Engineer: What surface does the binder cover on this Sphingomonas transcription regulator protein?

Analyst: A mostly helical one, mixing hydrophobic patches with charged side chains, many of them arginines. The structures are computed, and every binding verdict is a prediction from a modeled interface, with nothing measured.

Engineer: The target sequence is MTVARDAVSAGLRDFYLRTHRLLDGLMKDTGASFARARLLGYIHKEGPVRSTDIAESMAYAPRTVTVAIDALEREGLVRRDQDPADRRAKYISITDAGLAALCAAEPTKQRFVDSLYRALTDEEALQLARLIGKLNDRLEEIQAECAAEQAGSAG

The starting 66-residue minibinder is MTLQELKEEFFERSRPAPTFEEKNEVAKEIIEEYFDDFESPEEIKEFLEVAEDISRDQMKDFFDFL

Computed backbone of the complex, before any changes:
């Protein structure tokens, strides 16, 4: 049992690290990234938006948003416009280049995901999802137990 | 490089680093490489605080993309 748990833990770590590095590299070759795709997707769907709207929606620190938007603007993927009704407010919109970068990311992601899951039969994929689901359910129970313990010890 | 450019440098170089340990190494490398570009200890402190925020937020991007 301990050997099996160690194998699961090591496998999950290796899967995450290898997937992250490989997918990011593939995205970079297309002029996109998974971080940019998420951010550009929000701006495209909801734009024009303010930096505070982005921080709220993405659950990012305001300083992360500032740095990320500055980088995207430097690369020509977004632009800032002054709100005519409020001279201090800046709105962020996607550019044509930003939309092109956003659209490039999806086929690369899909090809990667398709290629990766070719290693599993449908039956194996369903079993894996079931097993991951059991662990996620256990995490929810642990969170409830921790919350109950904290509430009890506050007394 | 300006403090803002150093923050952007961290953002881009740390993005492919999947762990906090690797992201911390990127921050250290930037401080070592561009030490003379920091105008004060306060700028180094600010850089590190922003790097910590960026690191936490970048960890979210991978799982939300898939």
């Amino acid at each position: 049992m301990t050997v099996a748990r160690d194998a699961v833990s090591a496998g999950l770590r290796d899967f995450y690290l290898r997937t992250h590095r490989l997918l990011d590299g593939l995205m970079k070759d297309t002029g996109a990234s998974f971080a940019r795709a998420r951010l550009l997707g929000y701006i495209h769907k909801e734009g024009p938006v303010r930096s505070t709207d982005i921080a709220e929606s993405m659950a990012y620190a305001p300083r992360t948003v500032t740095v990320a938007i500055d980088a995207l603007e430097r690369e020509g993927l977004v632009r800032r416009d002054q709100d005519p009704a409020d001279r201090r407010a800046k709105y962020i919109s996607i550019t044509d280049a930003g939309l092109a970068a956003l659209c490039a990311a999806e086929p690369t992601k899909q090809r990667f995901v398709d290629s990766l899951y070719r290693a599993l039969t449908d039956e194996e994929a369903l079993q894996l999802a079931r097993l991951i689901g059991k662990l996620n359910d256990r995490l929810e129970e642990i969170q409830a137990e921790c919350a109950a313990e904290q509430a009890g010890s506050a007394g | 490089m300006t403090l803002q450019e150093l923050k952007e440098e961290f953002f881009e170089r740390s993005r492919p680093a999947p762990t906090f340990e690797e992201k911390n190494e990127v921050a250290k490398e930037i401080i070592e490489e561009y030490f003379d570009d920091f105008e004060s200890p306060e700028e180094i402190k600010e850089f590190l605080e922003v790097a910590e925020d960026i690191s936490r937020d970048q960890m979210k991007d991978f799982f939300d993309f898939l």

Is binding impaired by the binder mutation Leu66Tyr?

Analyst: No, predicted binding is preserved. At the binder's tail, leucine only grazes the target's Thr19, Leu23, Lys109 and Val113, and tyrosine grazes just the last two. Neither packs firmly, so the starting design remains the running best.

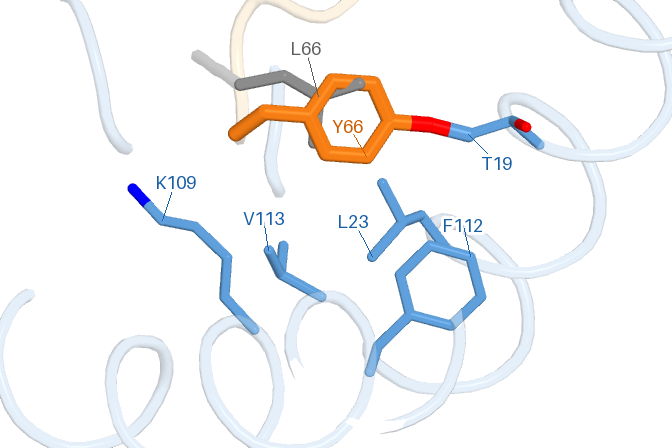
Leu66Tyr near target Thr19, Leu23, Lys109 and Val113, with the old side chain gray, the new one orange and target residues blue. Dashes in these pictures mark polar contacts in a single prediction; some don't hold up in repeat predictions, and the text doesn't count them.

Engineer: Should I prioritize Phe62Ile with Phe65Val?

Analyst: Yes, predicted binding rises, making this the running best. Both sit in the binder's third helix. Ile62 keeps the ring's contacts with target Tyr16, Thr19, His20 and Phe34. Val65 retains target Leu23, Phe34 and Lys109, but gives up Met27, Ala37 and a backbone hydrogen bond. Smaller hydrophobic groups may seat better, though this pair cannot apportion credit.

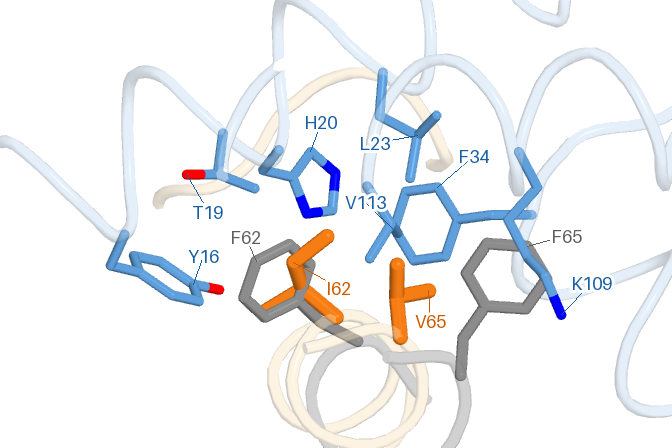
Phe62Ile and Phe65Val among target Tyr16, Thr19, His20, Leu23, Phe34 and Lys109.

Engineer: My colleague thinks Phe11Asn with Asp53Gly binds more poorly than the running best. Is that true?

Analyst: Yes, far more poorly in the prediction, with no reliable placement on the target. In the first helix, Phe11 covers target Val67 and Ala68; in the third, Asp53 pairs with target Arg63 and touches Ala61 and Thr64. Losing hydrophobic cover or introducing a helix-loosening glycine could each be responsible.

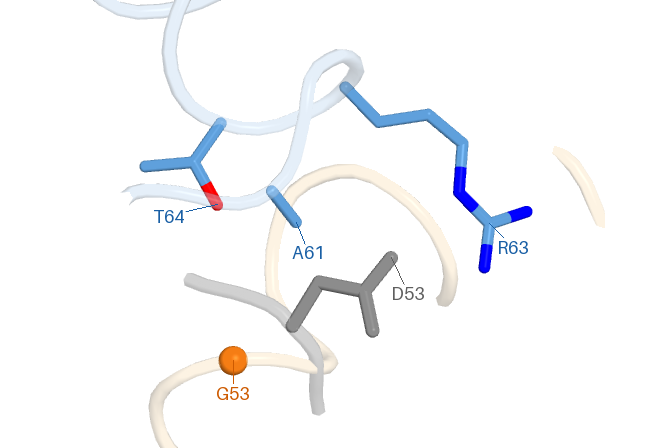
Asp53Gly, overlaid on the earlier pose, beside target Ala61, Arg63 and Thr64.

Engineer: Does Pro16Arg impair binding?

Analyst: Not at all; predicted binding improves, and we carry it forward. Proline, at the end of the first helix, only brushes target His20, Arg21 and Asp24. Arginine lies against target Asp24 and Lys28 and forms a salt bridge with Asp24, so its reach and positive charge plausibly explain the gain.

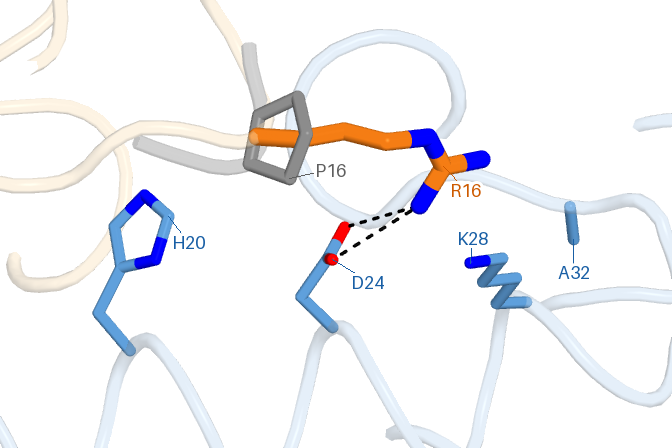
Pro16Arg with target His20, Asp24 and Lys28.

Engineer: Is Glu49Tyr worth prioritizing?

Analyst: No, predicted binding falls. Glu49, in the third helix, forms a salt bridge with target Arg63, which tyrosine hardly reaches. The binder's Val50 also loses contact with that arginine, so the loss may involve packing as well as charge.

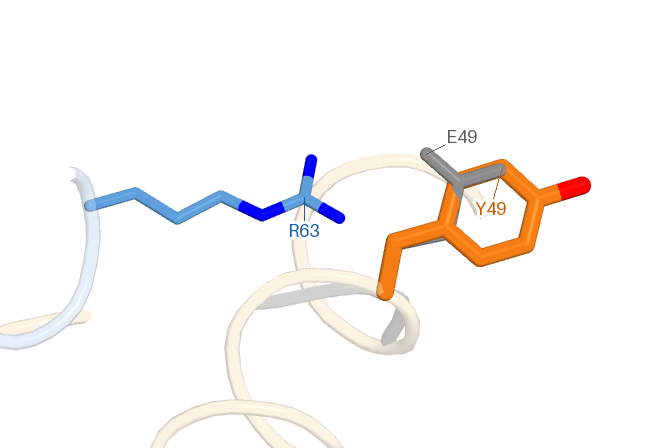
Glu49Tyr beside target Arg63.

Engineer: Is my colleague right that Glu22Met with Asp57Tyr binds more poorly?

Analyst: Yes, the prediction is far worse, and the binder's position becomes uncertain. Glu22, in the second helix, pairs with target Arg21. Asp57, in the third, rests against target Tyr60 and hydrogen-bonds to Thr64 and the Ala61 backbone. Methionine cannot form the salt bridge, and tyrosine may be too bulky for aspartate's niche; either could matter.

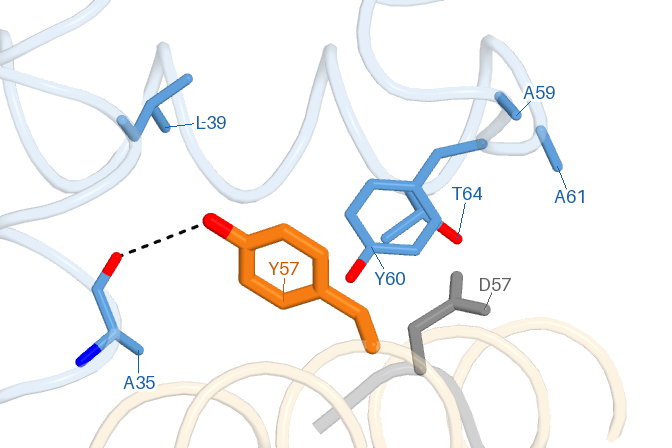
Asp57Tyr near target Ala59, Tyr60, Ala61 and Thr64.

Engineer: Is binding impaired by reverting position 62 with Ile62Phe?

Analyst: Yes, predicted binding weakens. Both side chains touch target Tyr16, Thr19 and His20, but only isoleucine also reaches Leu23 and Phe34 here. The binder's Met59 loses its backbone hydrogen bond to target Tyr16 too. This isolates a preference for isoleucine, probably because its branched shape fits better.

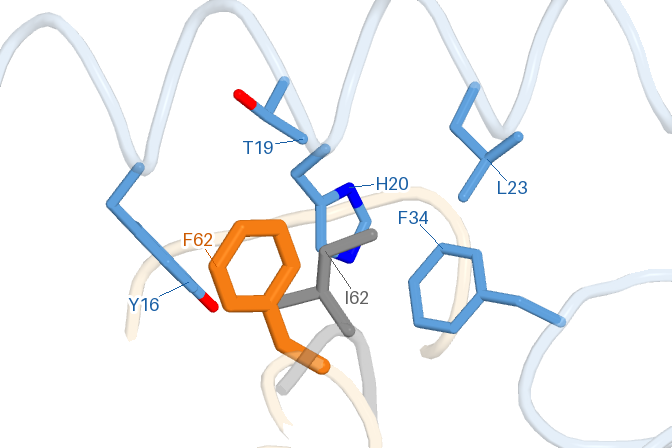
Ile62Phe among target Tyr16, Thr19, His20, Leu23 and Phe34.

Engineer: Should Val50Gln with Leu66Ala be a priority?

Analyst: No, predicted binding drops sharply, leaving no trustworthy pose. In the running best, third-helix Val50 leans on target Arg63, and Leu66 now rests on target Phe15 and Thr19. Both mutations remove hydrophobic surface, a possible cause, but their effects cannot be separated.

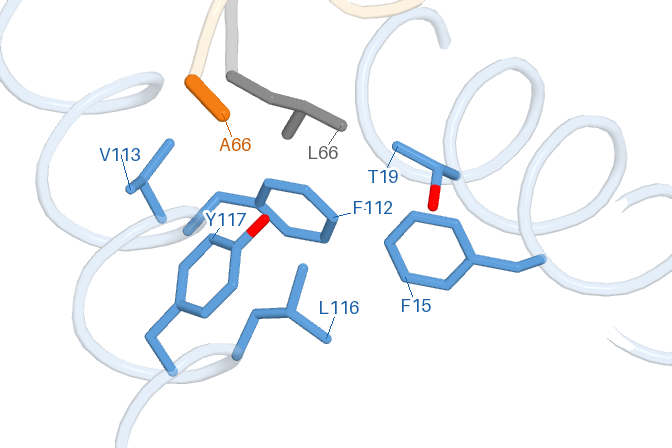
Leu66Ala near target Phe15, Thr19, Phe112 and Val113.

Engineer: My colleague expects poorer binding from Ile54His with Lys60Thr. Do you agree?

Analyst: Yes, it is predicted to be much poorer. Along the third helix, Ile54 nestles against target Thr64 and Val67, whereas histidine only skims Thr64. Lys60 hydrogen-bonds to the backbone of target Ala59, whereas threonine makes no lasting contact. Histidine may be too polar for that patch, threonine too short, or both.

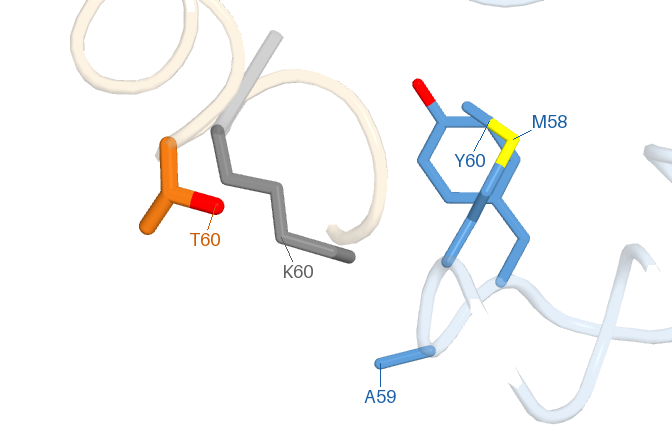
Lys60Thr beside target Met58, Ala59 and Tyr60.

Engineer: Does Asp57Gly with Val65Ile impair binding?

Analyst: Yes, severely, according to the model. Glycine loses Asp57's hydrogen bonds to target Ala61 and Thr64 and scarcely meets Tyr60. Ile65 keeps valine's contacts with target Phe34 and Lys109 and adds Leu23. That makes position 57 the likelier culprit, without clearing the isoleucine.

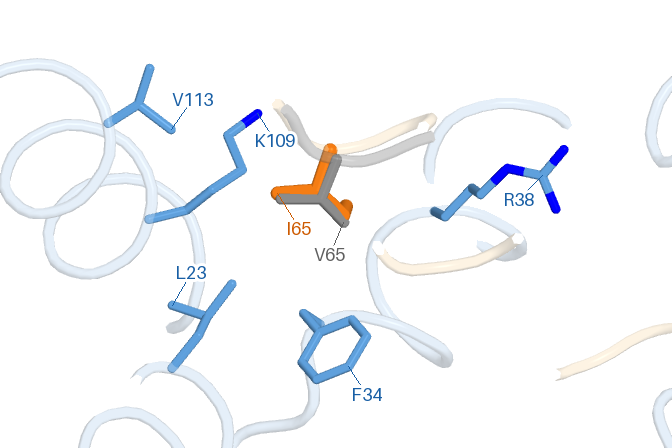
Val65Ile among target Leu23, Phe34, Arg38 and Lys109.

Engineer: Should I prioritize Glu8Ala?

Analyst: There is no particular reason to; predicted binding is about the same, so the running best stays. Glu8, in the first helix, forms a salt bridge with target Arg74 but sits close to the like-charged Asp70. Alanine keeps only the contact with target Ala71. The lost attraction and relieved repulsion may cancel.

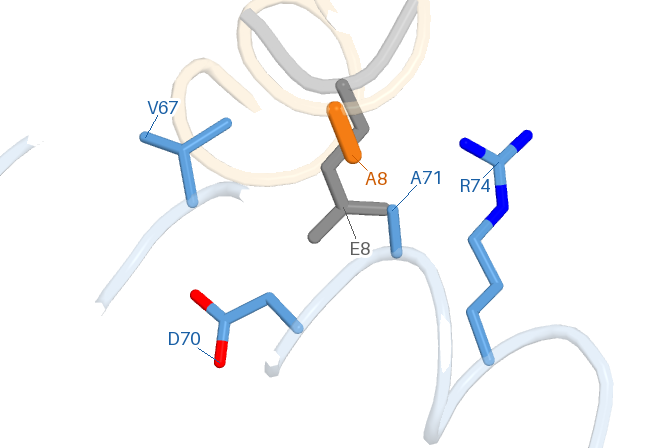
Glu8Ala facing target Val67, Asp70, Ala71 and Arg74.

Engineer: Is Glu12Phe with Lys60Trp a poorer binder, as my colleague suspects?

Analyst: Yes, by a wide predicted margin. First-helix Glu12 pairs with target Arg36, despite the nearby Glu75; phenylalanine merely brushes Glu75. Tryptophan loses Lys60's hydrogen bond to target Ala59 and finds no stable partner. Neither ring appears to replace the polar interaction it removes, though their shares are unknown.

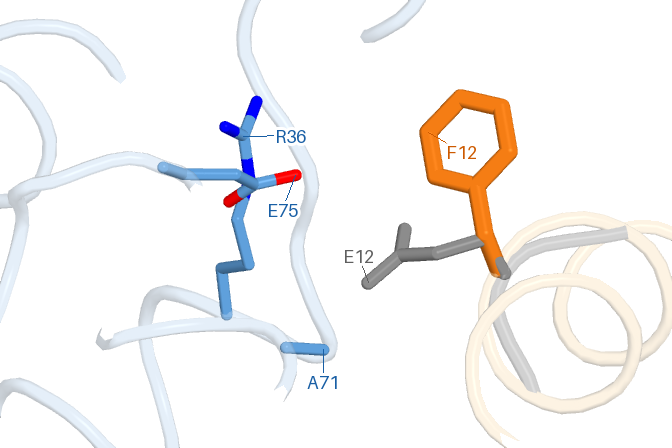
Glu12Phe near target Arg36, Ala71 and Glu75.

Engineer: Is binding impaired by Asp53Glu with Asp57Asn?

Analyst: Yes, greatly in the prediction, which yields no dependable docking. Asp53 pairs with target Arg63, and Asp57 bonds to target Ala61 and Thr64. Glutamate adds length, while asparagine removes a charge and swaps an acceptor for a donor. Backbone amides need acceptors, so even this conservative change could matter, but it is not isolated.

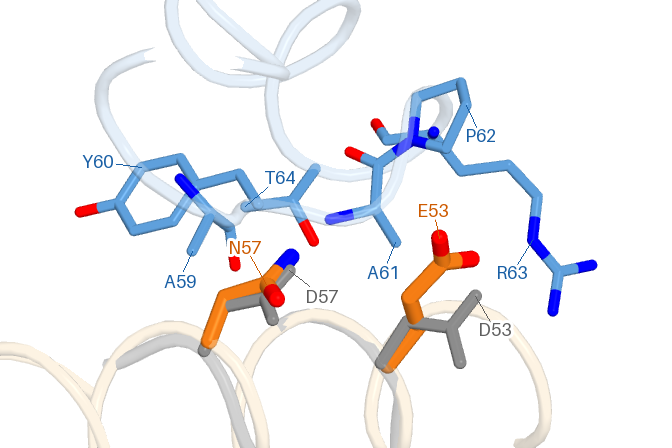
Asp53Glu and Asp57Asn, overlaid on the earlier pose, near target Tyr60, Ala61, Arg63 and Thr64.

Engineer: Would you prioritize Arg15Gln?

Analyst: Yes, predicted binding rises, and it becomes the running best. In the first helix, both residues hydrogen-bond to target Ser33 and make a backbone hydrogen bond with His20. Arginine, however, puts positive charge near target Arg36. Neutral glutamine probably helps by keeping the bonds without that repulsion.

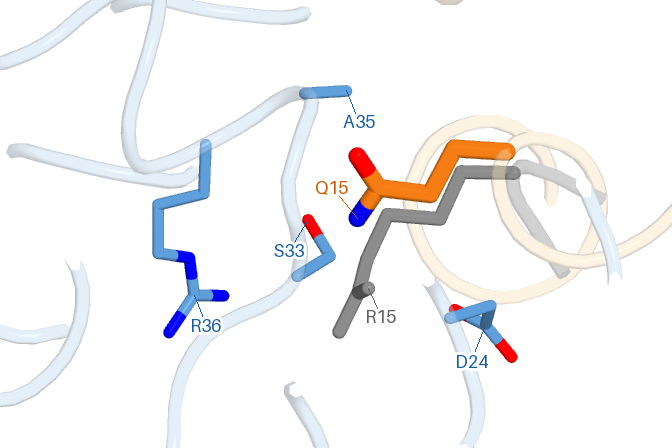
Arg15Gln beside target Asp24, Ser33, Ala35 and Arg36.

Engineer: My colleague says Val50Thr with Leu66Asp binds more poorly. Is that so?

Analyst: Yes, predicted binding is far weaker. Threonine only skims target Arg63, where valine packs, and aspartate loses Leu66's hold on target Phe15 and Thr19. Charge probably suits that hydrophobic patch badly, but position 50 changes too, so the blame is unresolved.

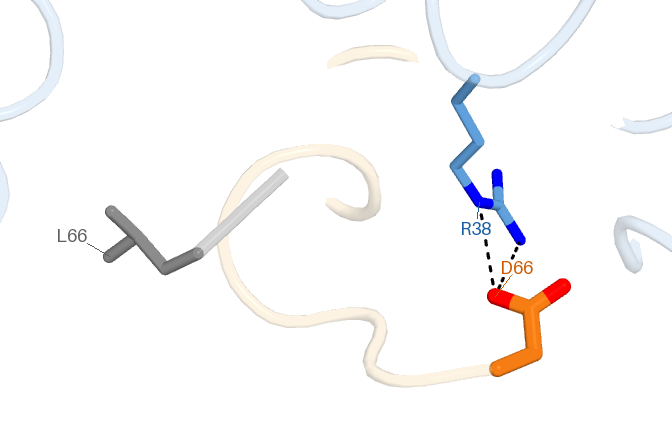
Leu66Asp, with the old binder overlaid on the new pose, near target Arg38.

Engineer: Does Glu8Gly with Asp53Leu impair binding?

Analyst: No, predicted binding is enhanced, and this becomes the running best. Glycine sheds both the salt bridge to target Arg74 and the repulsion from Asp70. Leucine trades a salt bridge with target Arg63 for packing against it, plausible because arginine has a hydrocarbon stem. The binder's Phe11 also gains contact with target Thr64. Glu8Ala suggests the glutamate is dispensable, but neither mutation here can claim the gain alone.

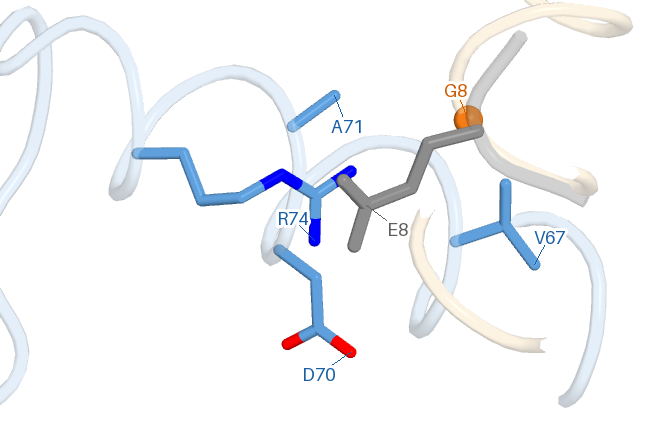
Glu8Gly facing target Val67, Asp70, Ala71 and Arg74.

Engineer: Should I prioritize the reversion Val65Phe?

Analyst: No, predicted binding falls. Valine touches target Phe34, Arg38 and Lys109. Phenylalanine drops Arg38 but adds Leu23, Met27, Ala37 and a backbone hydrogen bond to Lys109. Meanwhile, the binder's Phe11 loses target Thr64 and Val67, and its Leu66 exchanges target Phe15 for Phe112. The ring may shift the whole binder, so richer local packing can cost contacts elsewhere.

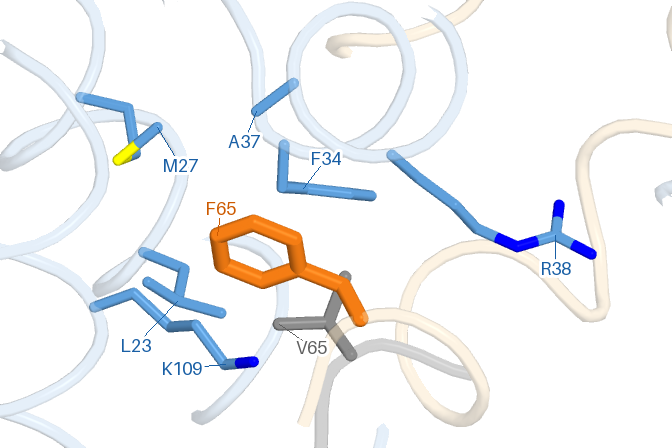
Val65Phe among target Leu23, Met27, Phe34, Ala37, Arg38 and Lys109.

Engineer: Is my colleague right to expect poorer binding from Asp57Asn with Ile62Val?

Analyst: Yes, far poorer in the model. Neither new residue holds a consistent contact, so Asp57's hydrogen bonds and Ile62's packing around target Tyr16 and Phe34 both vanish. The binder's Asp61 also loses its salt bridge to target Arg38. Such widespread loss suggests a displaced binder, which either mutation might cause.

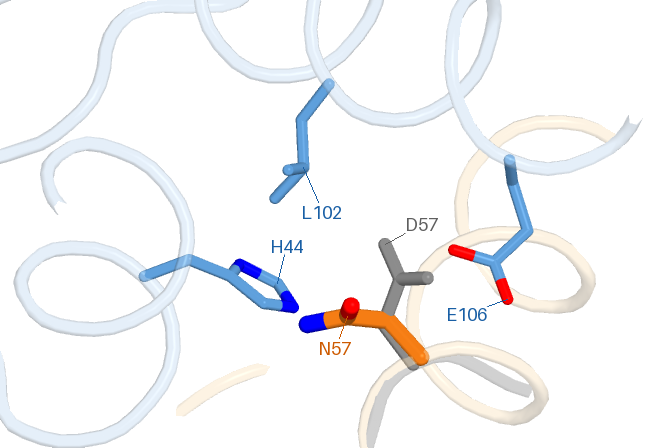
Asp57Asn, with the old binder overlaid on the new pose, near target His44, Leu102 and Glu106.

Engineer: Which design comes out best overall?

Analyst: The one carrying Glu8Gly, Arg15Gln, Pro16Arg, Asp53Leu, Phe62Ile and Phe65Val. It is predicted to bind far better than the start, with a confidently modeled interface.

Its sequence is MTLQELKGEFFERSQRAPTFEEKNEVAKEIIEEYFDDFESPEEIKEFLEVAELISRDQMKDIFDVL

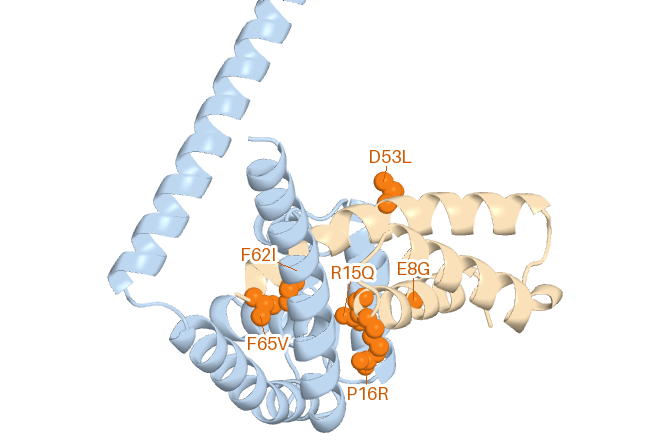
The final complex, with the target pale blue, the binder pale orange and side chains that differ from the start as orange spheres.

Engineer: What does this target want from a binder?

Analyst: The predictions favor compact, branched hydrophobic residues at binder positions 62 and 65: isoleucine against target Tyr16, Leu23 and Phe34, and valine against Phe34 and Lys109. They also favor neutral glutamine at 15, near target Arg36, and arginine at 16 to pair with target Asp24. Gly8 and Leu53 are favored as a pair.

The binder's Phe11 and Ile54 cover the target's Thr64 and Val67, and its Leu66 rests on target Phe15. Binder Asp57 and Lys60 hydrogen-bond to the target loop around Tyr60, while binder Glu12, Glu22, Asp61 and Asp64 meet target arginines. Keeping these is prudent. Every variant replacing Asp57 or Lys60 is predicted to bind far worse, although each carries a second mutation.

The predictions argue against phenylalanine at 62 or 65, tyrosine at 49 and positive charge at 15, and more tentatively against stripping hydrophobic side chains from 11, 50, 54 or 66.